Side-chain choices for a minibinder against a Rhodospirillales CBS domain

The binder covers a mostly helical surface of a CBS domain from Rhodospirillales, where a patch of nonpolar side chains is bordered by charged ones, many of them arginines. All structures and binding outcomes described here are computed predictions, and none comes from an experiment.

The target sequence is: MLVSDILAKKGSKIFKILPSKAMIEAVQGMAAFKVGAVLVVDDKDNTLGIFTERDVTRCLAAHGARILETPVGDHMTPDPMTCRASDSVASVMSSMSTHHFRHMPVMDGGKMTGIVSIRDLVSNSLERAEFEAEALRAYVTAG

The starting design, an 89-residue minibinder, is: SNSGIPPEEQDDMADMRFGLKEMRKILAKFGDTPKKREILQEMKEFEDGLEEFPEYDDAFQTFLKIVLAFQNDGKKQEKKRRENGLPPK

In silico complex, binder last:
Amino acid sequence: MLVSDILAKKGSKIFKILPSKAMIEAVQGMAAFKVGAVLVVDDKDNTLGIFTERDVTRCLAAHGARILETPVGDHMTPDPMTCRASDSVASVMSSMSTHHFRHMPVMDGGKMTGIVSIRDLVSNSLERAEFEAEALRAYVTAG
Amino acid sequence: SNSGIPPEEQDDMADMRFGLKEMRKILAKFGDTPKKREILQEMKEFEDGLEEFPEYDDAFQTFLKIVLAFQNDGKKQEKKRRENGLPPK
């Protein structure tokens, strides 16, 4: 199972935002597109950072709702670790666990093509294990 | 591992529990509404029994909608005070 297989199911859509935009705009994008992470880019589409659901909850907990009016660039994680579309799901899950982050942008041929979350990877692994168990059960009963 | 749960899943479960706790703390600072009470009950039920990842994602998305709704109410209240000549809070 490769990261590219996850992106084929999830889609490769990335919500992007300028660092000067208010955090509330990132939150609005997360809600409208039902995503847990947004990519912070400059006006030339260069990746500056990532802003995630964890950042939202921690900022609100520490500073209250007024933080939503501040620039998202002040609260992003700069220069995020990335994975490749050709990486195995297992290796990316291990990297997320080791480095304690829950989202990774995905690179394919030098181009950022998506963002995957630990929940995307774990959910797919569970679905695959359940499918394989059901296929085995059907084989045994059909024979 | 000490728990018998794979390390990757163990870390993600801990992150989900922490995230729900923080969302509840944030919502506790907002005014009381029927929608807020509904969501707090759903979060408590999830926290008591830690459910699957889709339920956490739904909780986060509903949390965002509540945050945005309270933020809009705050702006409406401030605009109303200014229109009535009251000083800002």

At the start, binder helix 3 lays F60, F63, L64, V67 and L68 across a patch that includes target I24, V27, M30, T57 and L60, while binder Y56 and D57 sit by target E53 and R119. Every mutation is in the binder, and each variant is made from and compared with the working design, the best one up to that point.

The first variant, K89→Q, gives a predicted loss. Binder K89 ends the C-terminal loop and has no stable contact with the target, yet with glutamine there the complex cannot be modelled with confidence. The mutation removes a positive charge, but the contacts do not explain the result. Lysine stays.

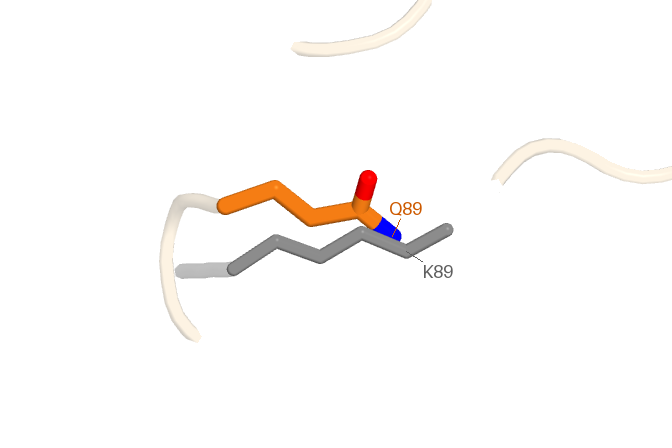
K89→Q, with the old side chain gray and the new one orange; target residues, blue in other close-ups, are too distant to appear. In every panel, a dashed line is a polar contact in that particular model; the text follows the consensus of the predictions, so the two can differ.

L68→V, in helix 3, is predicted to be deleterious. The leucine rests against target I24, V27 and Q28, whereas the valine variant has no reliable placement. Valine is shorter and less suited to a helix, which may matter in the design as it stands. The working design keeps leucine.

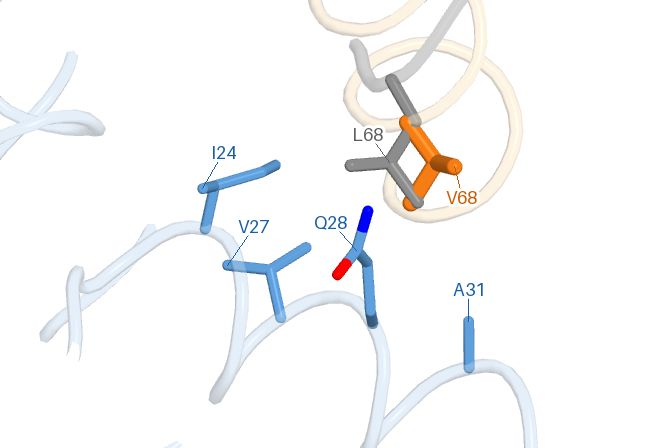
L68→V beside target I24, V27, Q28 and A31.

For E22→N, in helix 1, the predicted effect is positive. The glutamate has no consistent partner, and the asparagine just grazes target L60 and A61. A short, neutral amide is plausibly easier than a carboxylate to accommodate beside these nonpolar residues. N22 enters the working design.

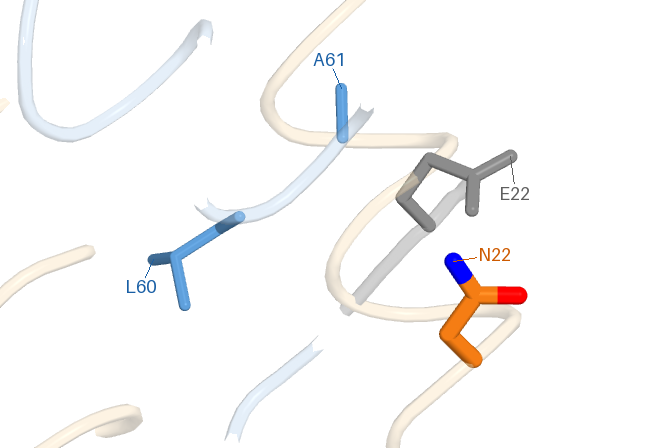
E22→N near target L60 and A61, with the old binder superimposed on the new pose.

Together, D57→Y and E78→Y in helix 3 bring a large predicted loss. Binder D57 forms a salt bridge with target R119, despite lying near the like charge of target E53, and binder E78 has no lasting contact. With both tyrosines, no binding mode is predicted confidently. Losing the salt bridge is a possible cause, but this variant cannot separate the mutations, and both are dropped.

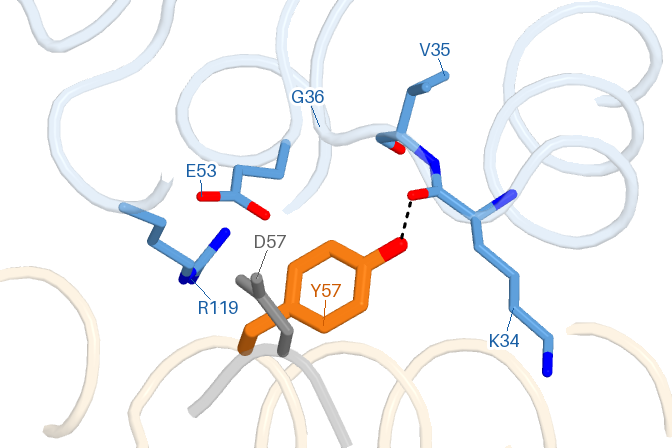
D57→Y with target K34, V35, G36, E53 and R119.

The pair D15→N and Q61→R is predicted to be about neutral. In helix 1, N15 lies against target T57 and A61 as the aspartate does. In helix 3, R61 keeps the glutamine's contact with target K34 but gives up its hydrogen bonds to the backbone of target M30 and V35. Binder Y56 also loses touch with target E53. Those hydrogen bonds appear dispensable in this combination, although opposing effects could be cancelling. The working design is unchanged.

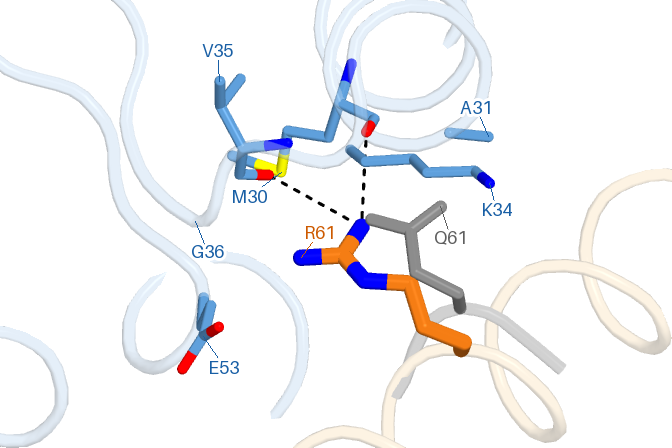
Q61→R among target M30, A31, K34, V35, G36 and E53.

Q71→S has a negative predicted effect and is set aside. At this helix 3 position both side chains touch target I24, and the variant even adds a contact between binder V67 and target L68. The contacts therefore offer no clear explanation, though serine's smaller surface and lower helix propensity may contribute.

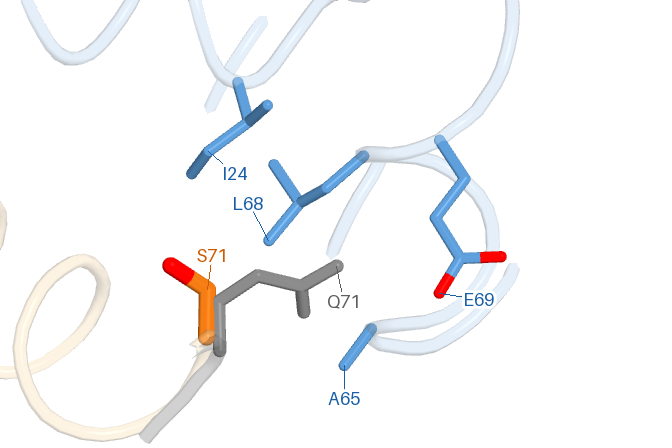
Q71→S with target I24, A65, L68 and E69.

D57→W is predicted to be strongly deleterious. It removes the repulsion from target E53 but also the salt bridge to target R119, and the binder's position becomes uncertain. Taken with the earlier tyrosine variant, this suggests that a bulky aromatic ring is a poor substitute for a small acid on this charged part of the target. D57 is retained.

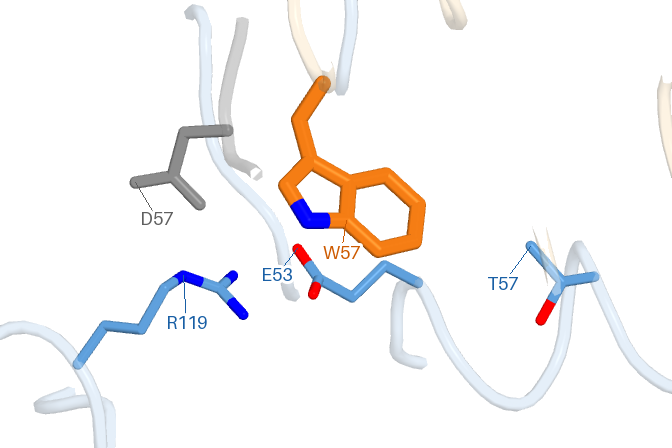
D57→W near target E53, T57 and R119, with the variant superimposed on the earlier design's pose.

A large predicted loss follows Y56→Q. The helix 3 tyrosine leans on target E53 and R119, and the glutamine variant yields no dependable complex. One reading is that the position needs some nonpolar bulk, which a flexible amide does not supply. The mutation is not carried forward.

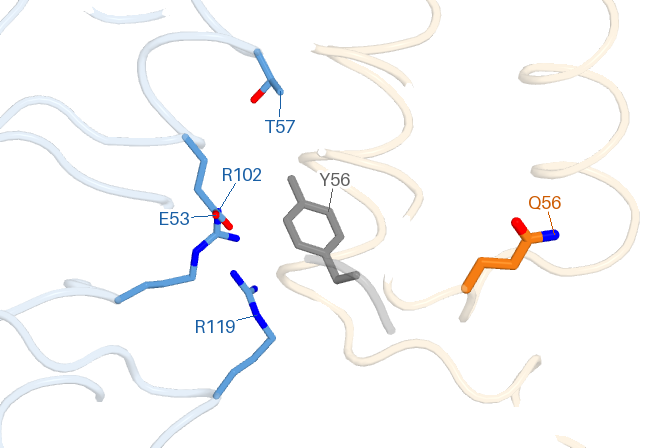
Y56→Q near target E53, T57, R102 and R119, with the variant overlaid on the earlier design's pose.

With Q61→V, the predicted effect is strongly negative. The glutamine hydrogen-bonds to the backbone of target M30 and V35 and lies along target K34; with valine, the binder cannot be placed reliably. Arginine is tolerated here alongside D15→N, so the likely requirement is a long side chain with a polar end, and valine has neither feature. Glutamine remains.

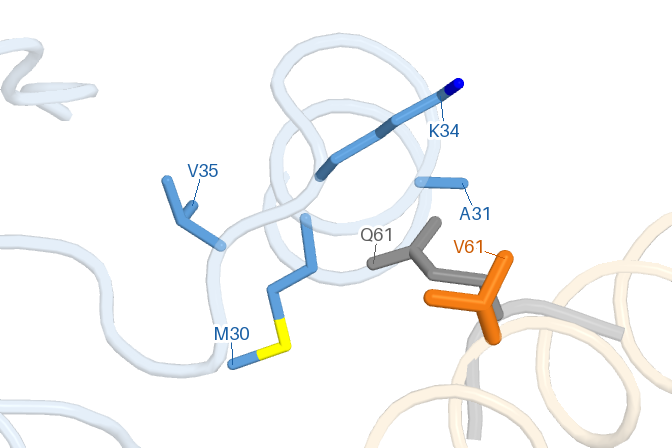
Q61→V beside target M30, A31, K34 and V35.

F60→Y produces a large predicted loss. The phenylalanine of helix 3 nestles among target M30, E53, V56 and T57, and adding a hydroxyl leaves the complex without a trustworthy model. The site probably lacks either room for that oxygen or a suitably placed partner to offset its burial. F60 is kept.

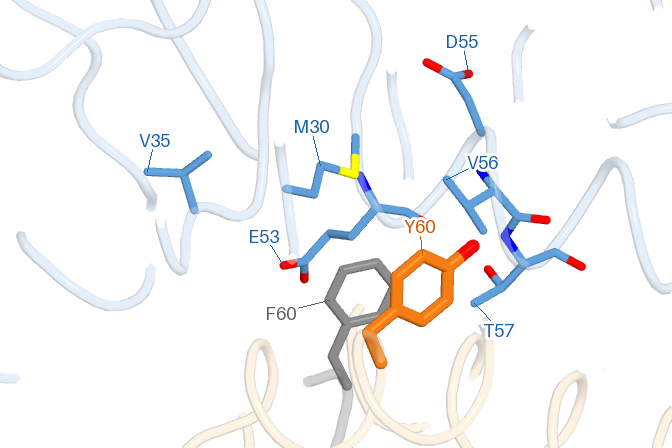
F60→Y among target M30, V35, E53, D55, V56 and T57, with the variant overlaid on the earlier design's pose.

Combining E8→W with L68→S is predicted to be highly deleterious. The first mutation removes a salt bridge from helix 1 to target R54, and the second puts a small polar group where leucine covers target I24, V27 and Q28. No convincing arrangement of the two chains emerges. Either change could be responsible, and neither is adopted.

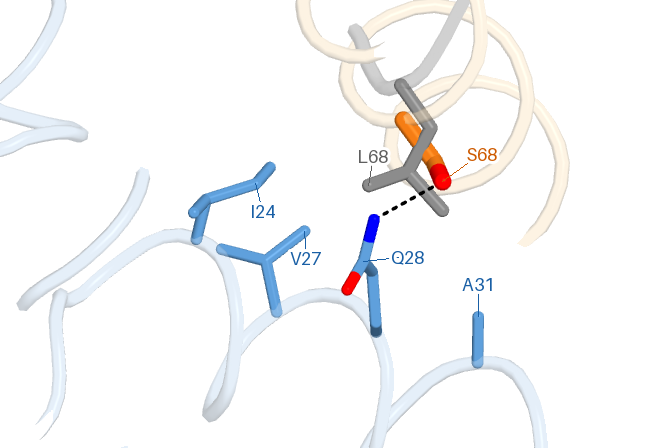
L68→S facing target I24, V27, Q28 and A31.

G19→Y, in helix 1, comes out as a predicted loss. The glycine only brushes target L60 and A61, while the tyrosine presses against target L60, G64 and A65. More contact does not help here, perhaps because the ring crowds a spot where the helix passes close to the target. The working design keeps glycine.

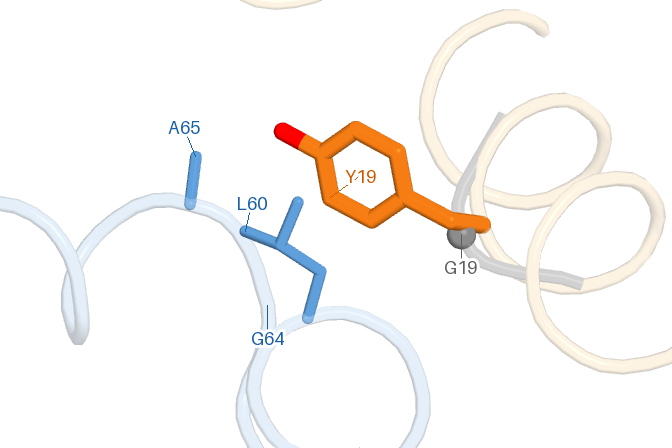
G19→Y with target L60, G64 and A65.

G74→V, in helix 3, comes out as a large predicted gain. The glycine has no persistent contact, and the valine itself only skims target R66. More changes elsewhere: binder M23, I26 and V67 now meet target A65, R66 and L68, respectively, while binder Y56 parts from target E53. Replacing a flexible glycine may steady the helix or adjust how helices 1 and 3 sit together on the target. V74 joins the working design.

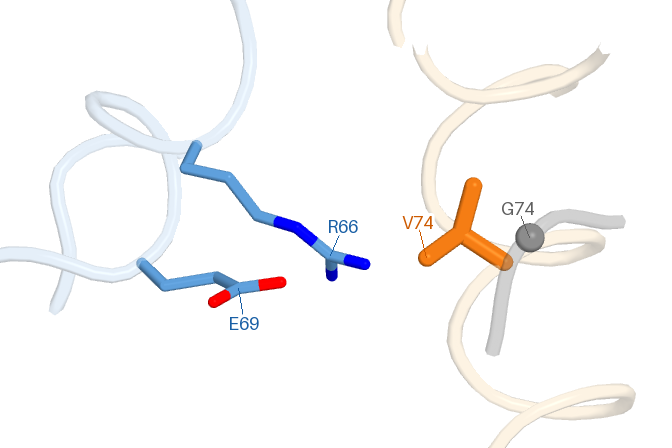
G74→V near target R66 and E69.

The predicted effect of F63→T with L64→M is strongly negative. In helix 3, F63 covers target L60, and L64 fits against target V27, M30 and A31. The double variant has no well-defined binding mode. Threonine removes much of a nonpolar surface and methionine trades a branched shape for a flexible one, so both could loosen the core, but their shares are unknown. Both are discarded.

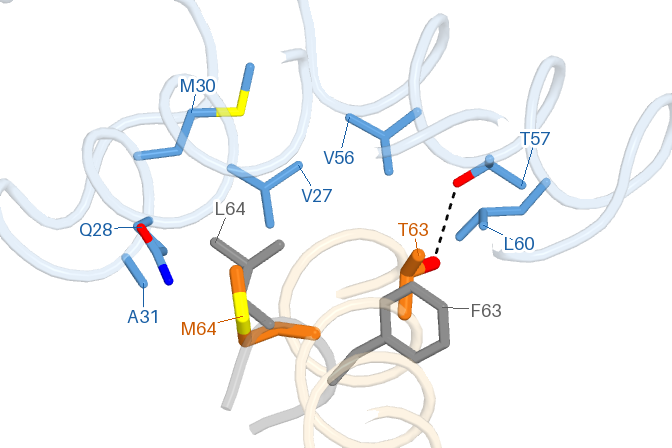
F63→T and L64→M with target V27, Q28, M30, A31, V56, T57 and L60.

E8→Y is predicted to be roughly neutral. The glutamate pairs with the charge of target R54 and touches target R102, whereas the tyrosine lies against target R102 and I118. New packing seems to compensate for the lost salt bridge. This tolerance of a ring hints that serine was the greater problem in the E8→W, L68→S variant, though tryptophan is larger than tyrosine. E8 stays in the working design.

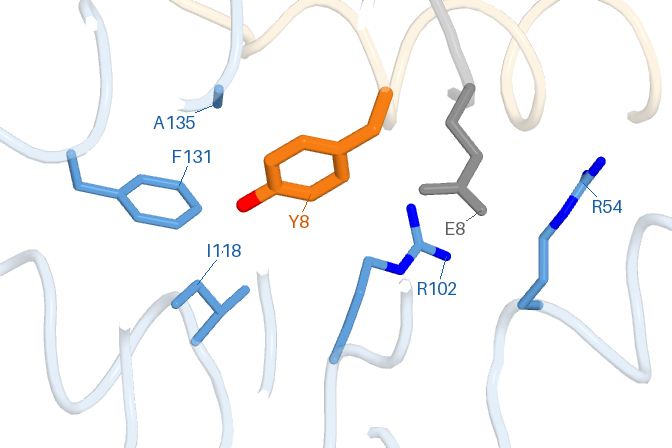
E8→Y with target R54, R102, I118, F131 and A135.

F18→Q together with L68→V is predicted to be beneficial. In helix 1, Q18 touches target A61 as the phenylalanine does. Binder V68 retains contact with target Q28 but not I24 or V27, and binder V67 picks up target L60. Since L68→V alone gives a predicted loss in the starting design, either the glutamine outweighs that cost or valine fits better now that N22 and V74 are present. The pair cannot settle which, and both mutations are carried forward.

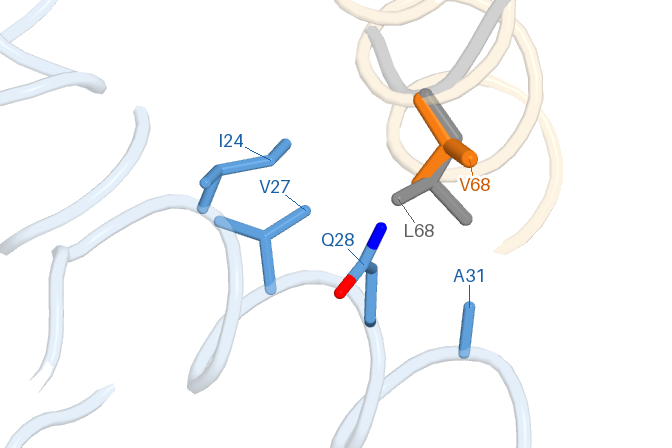
L68→V next to target I24, V27, Q28 and A31.

Y56→I gives a predicted gain and is kept. The tyrosine rests on target R119, while the isoleucine makes only glancing contact with target R102. Binder E8 gains a hydrogen bond and packing with target H100, and binder D15 reaches target R58. In exchange, the salt bridges from binder D12 to target R102 and from binder D57 to target R119 disappear, as does the contact of binder M23 with target A65. Isoleucine may preserve the nonpolar character that glutamine lacks while letting the interface settle differently.

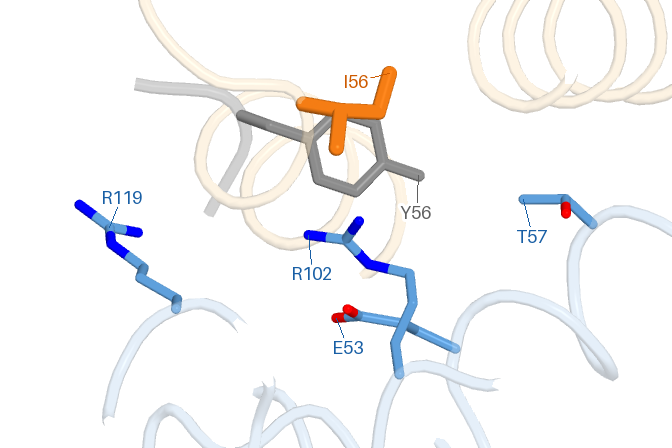
Y56→I with target E53, T57, R102 and R119.

The best design overall carries F18→Q, E22→N, Y56→I, L68→V and G74→V. It shows a large predicted gain over the start, and its interface is modelled with confidence.

Its sequence is: SNSGIPPEEQDDMADMRQGLKNMRKILAKFGDTPKKREILQEMKEFEDGLEEFPEIDDAFQTFLKIVVAFQNDVKKQEKKRRENGLPPK

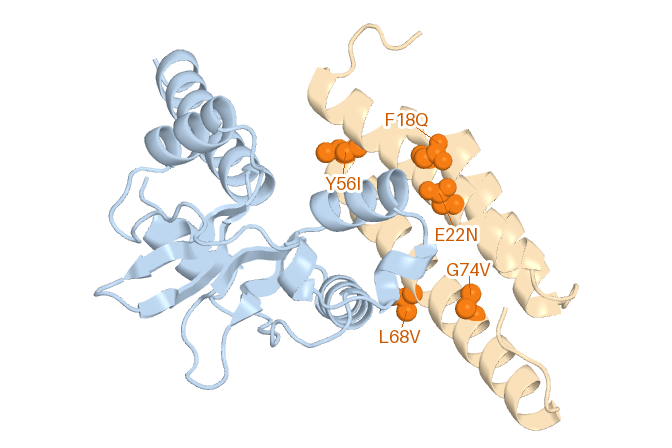
The whole final complex, with the target pale blue, the binder pale orange and the side chains that differ from the start as orange spheres.

Against this target, the predictions favor a nonpolar face on binder helix 3, with F60, F63, L64 and V67 covering the surface around target V27, M30, V56, T57 and L60. Binder position 60 prefers phenylalanine to tyrosine, and F63 and L64 are best kept, although they are tested only together. Around this core, the binder does best with a long polar residue at 61, glutamine over serine at 71, isoleucine at 56 and valine over glycine at 74. The choice between leucine and valine at 68 may depend on the rest of the design.

At the rim, the predictions favor asparagine at binder position 22, which in the final model hydrogen-bonds to the backbone of target L60 and A61, and glycine over tyrosine at 19. That model also matches acids to the target's arginines: binder E8 and D12 pair with R54, binder D57 with R102, binder E55 and D58 with R119, and binder E78 with R66. Tyrosine is an acceptable alternative at binder position 8, and lysine is preferred to glutamine at 89 for unclear reasons. The changes most clearly predicted to harm binding are a large aromatic at 57, glutamine at 56, a ring hydroxyl at 60 and a short, branched side chain at 61.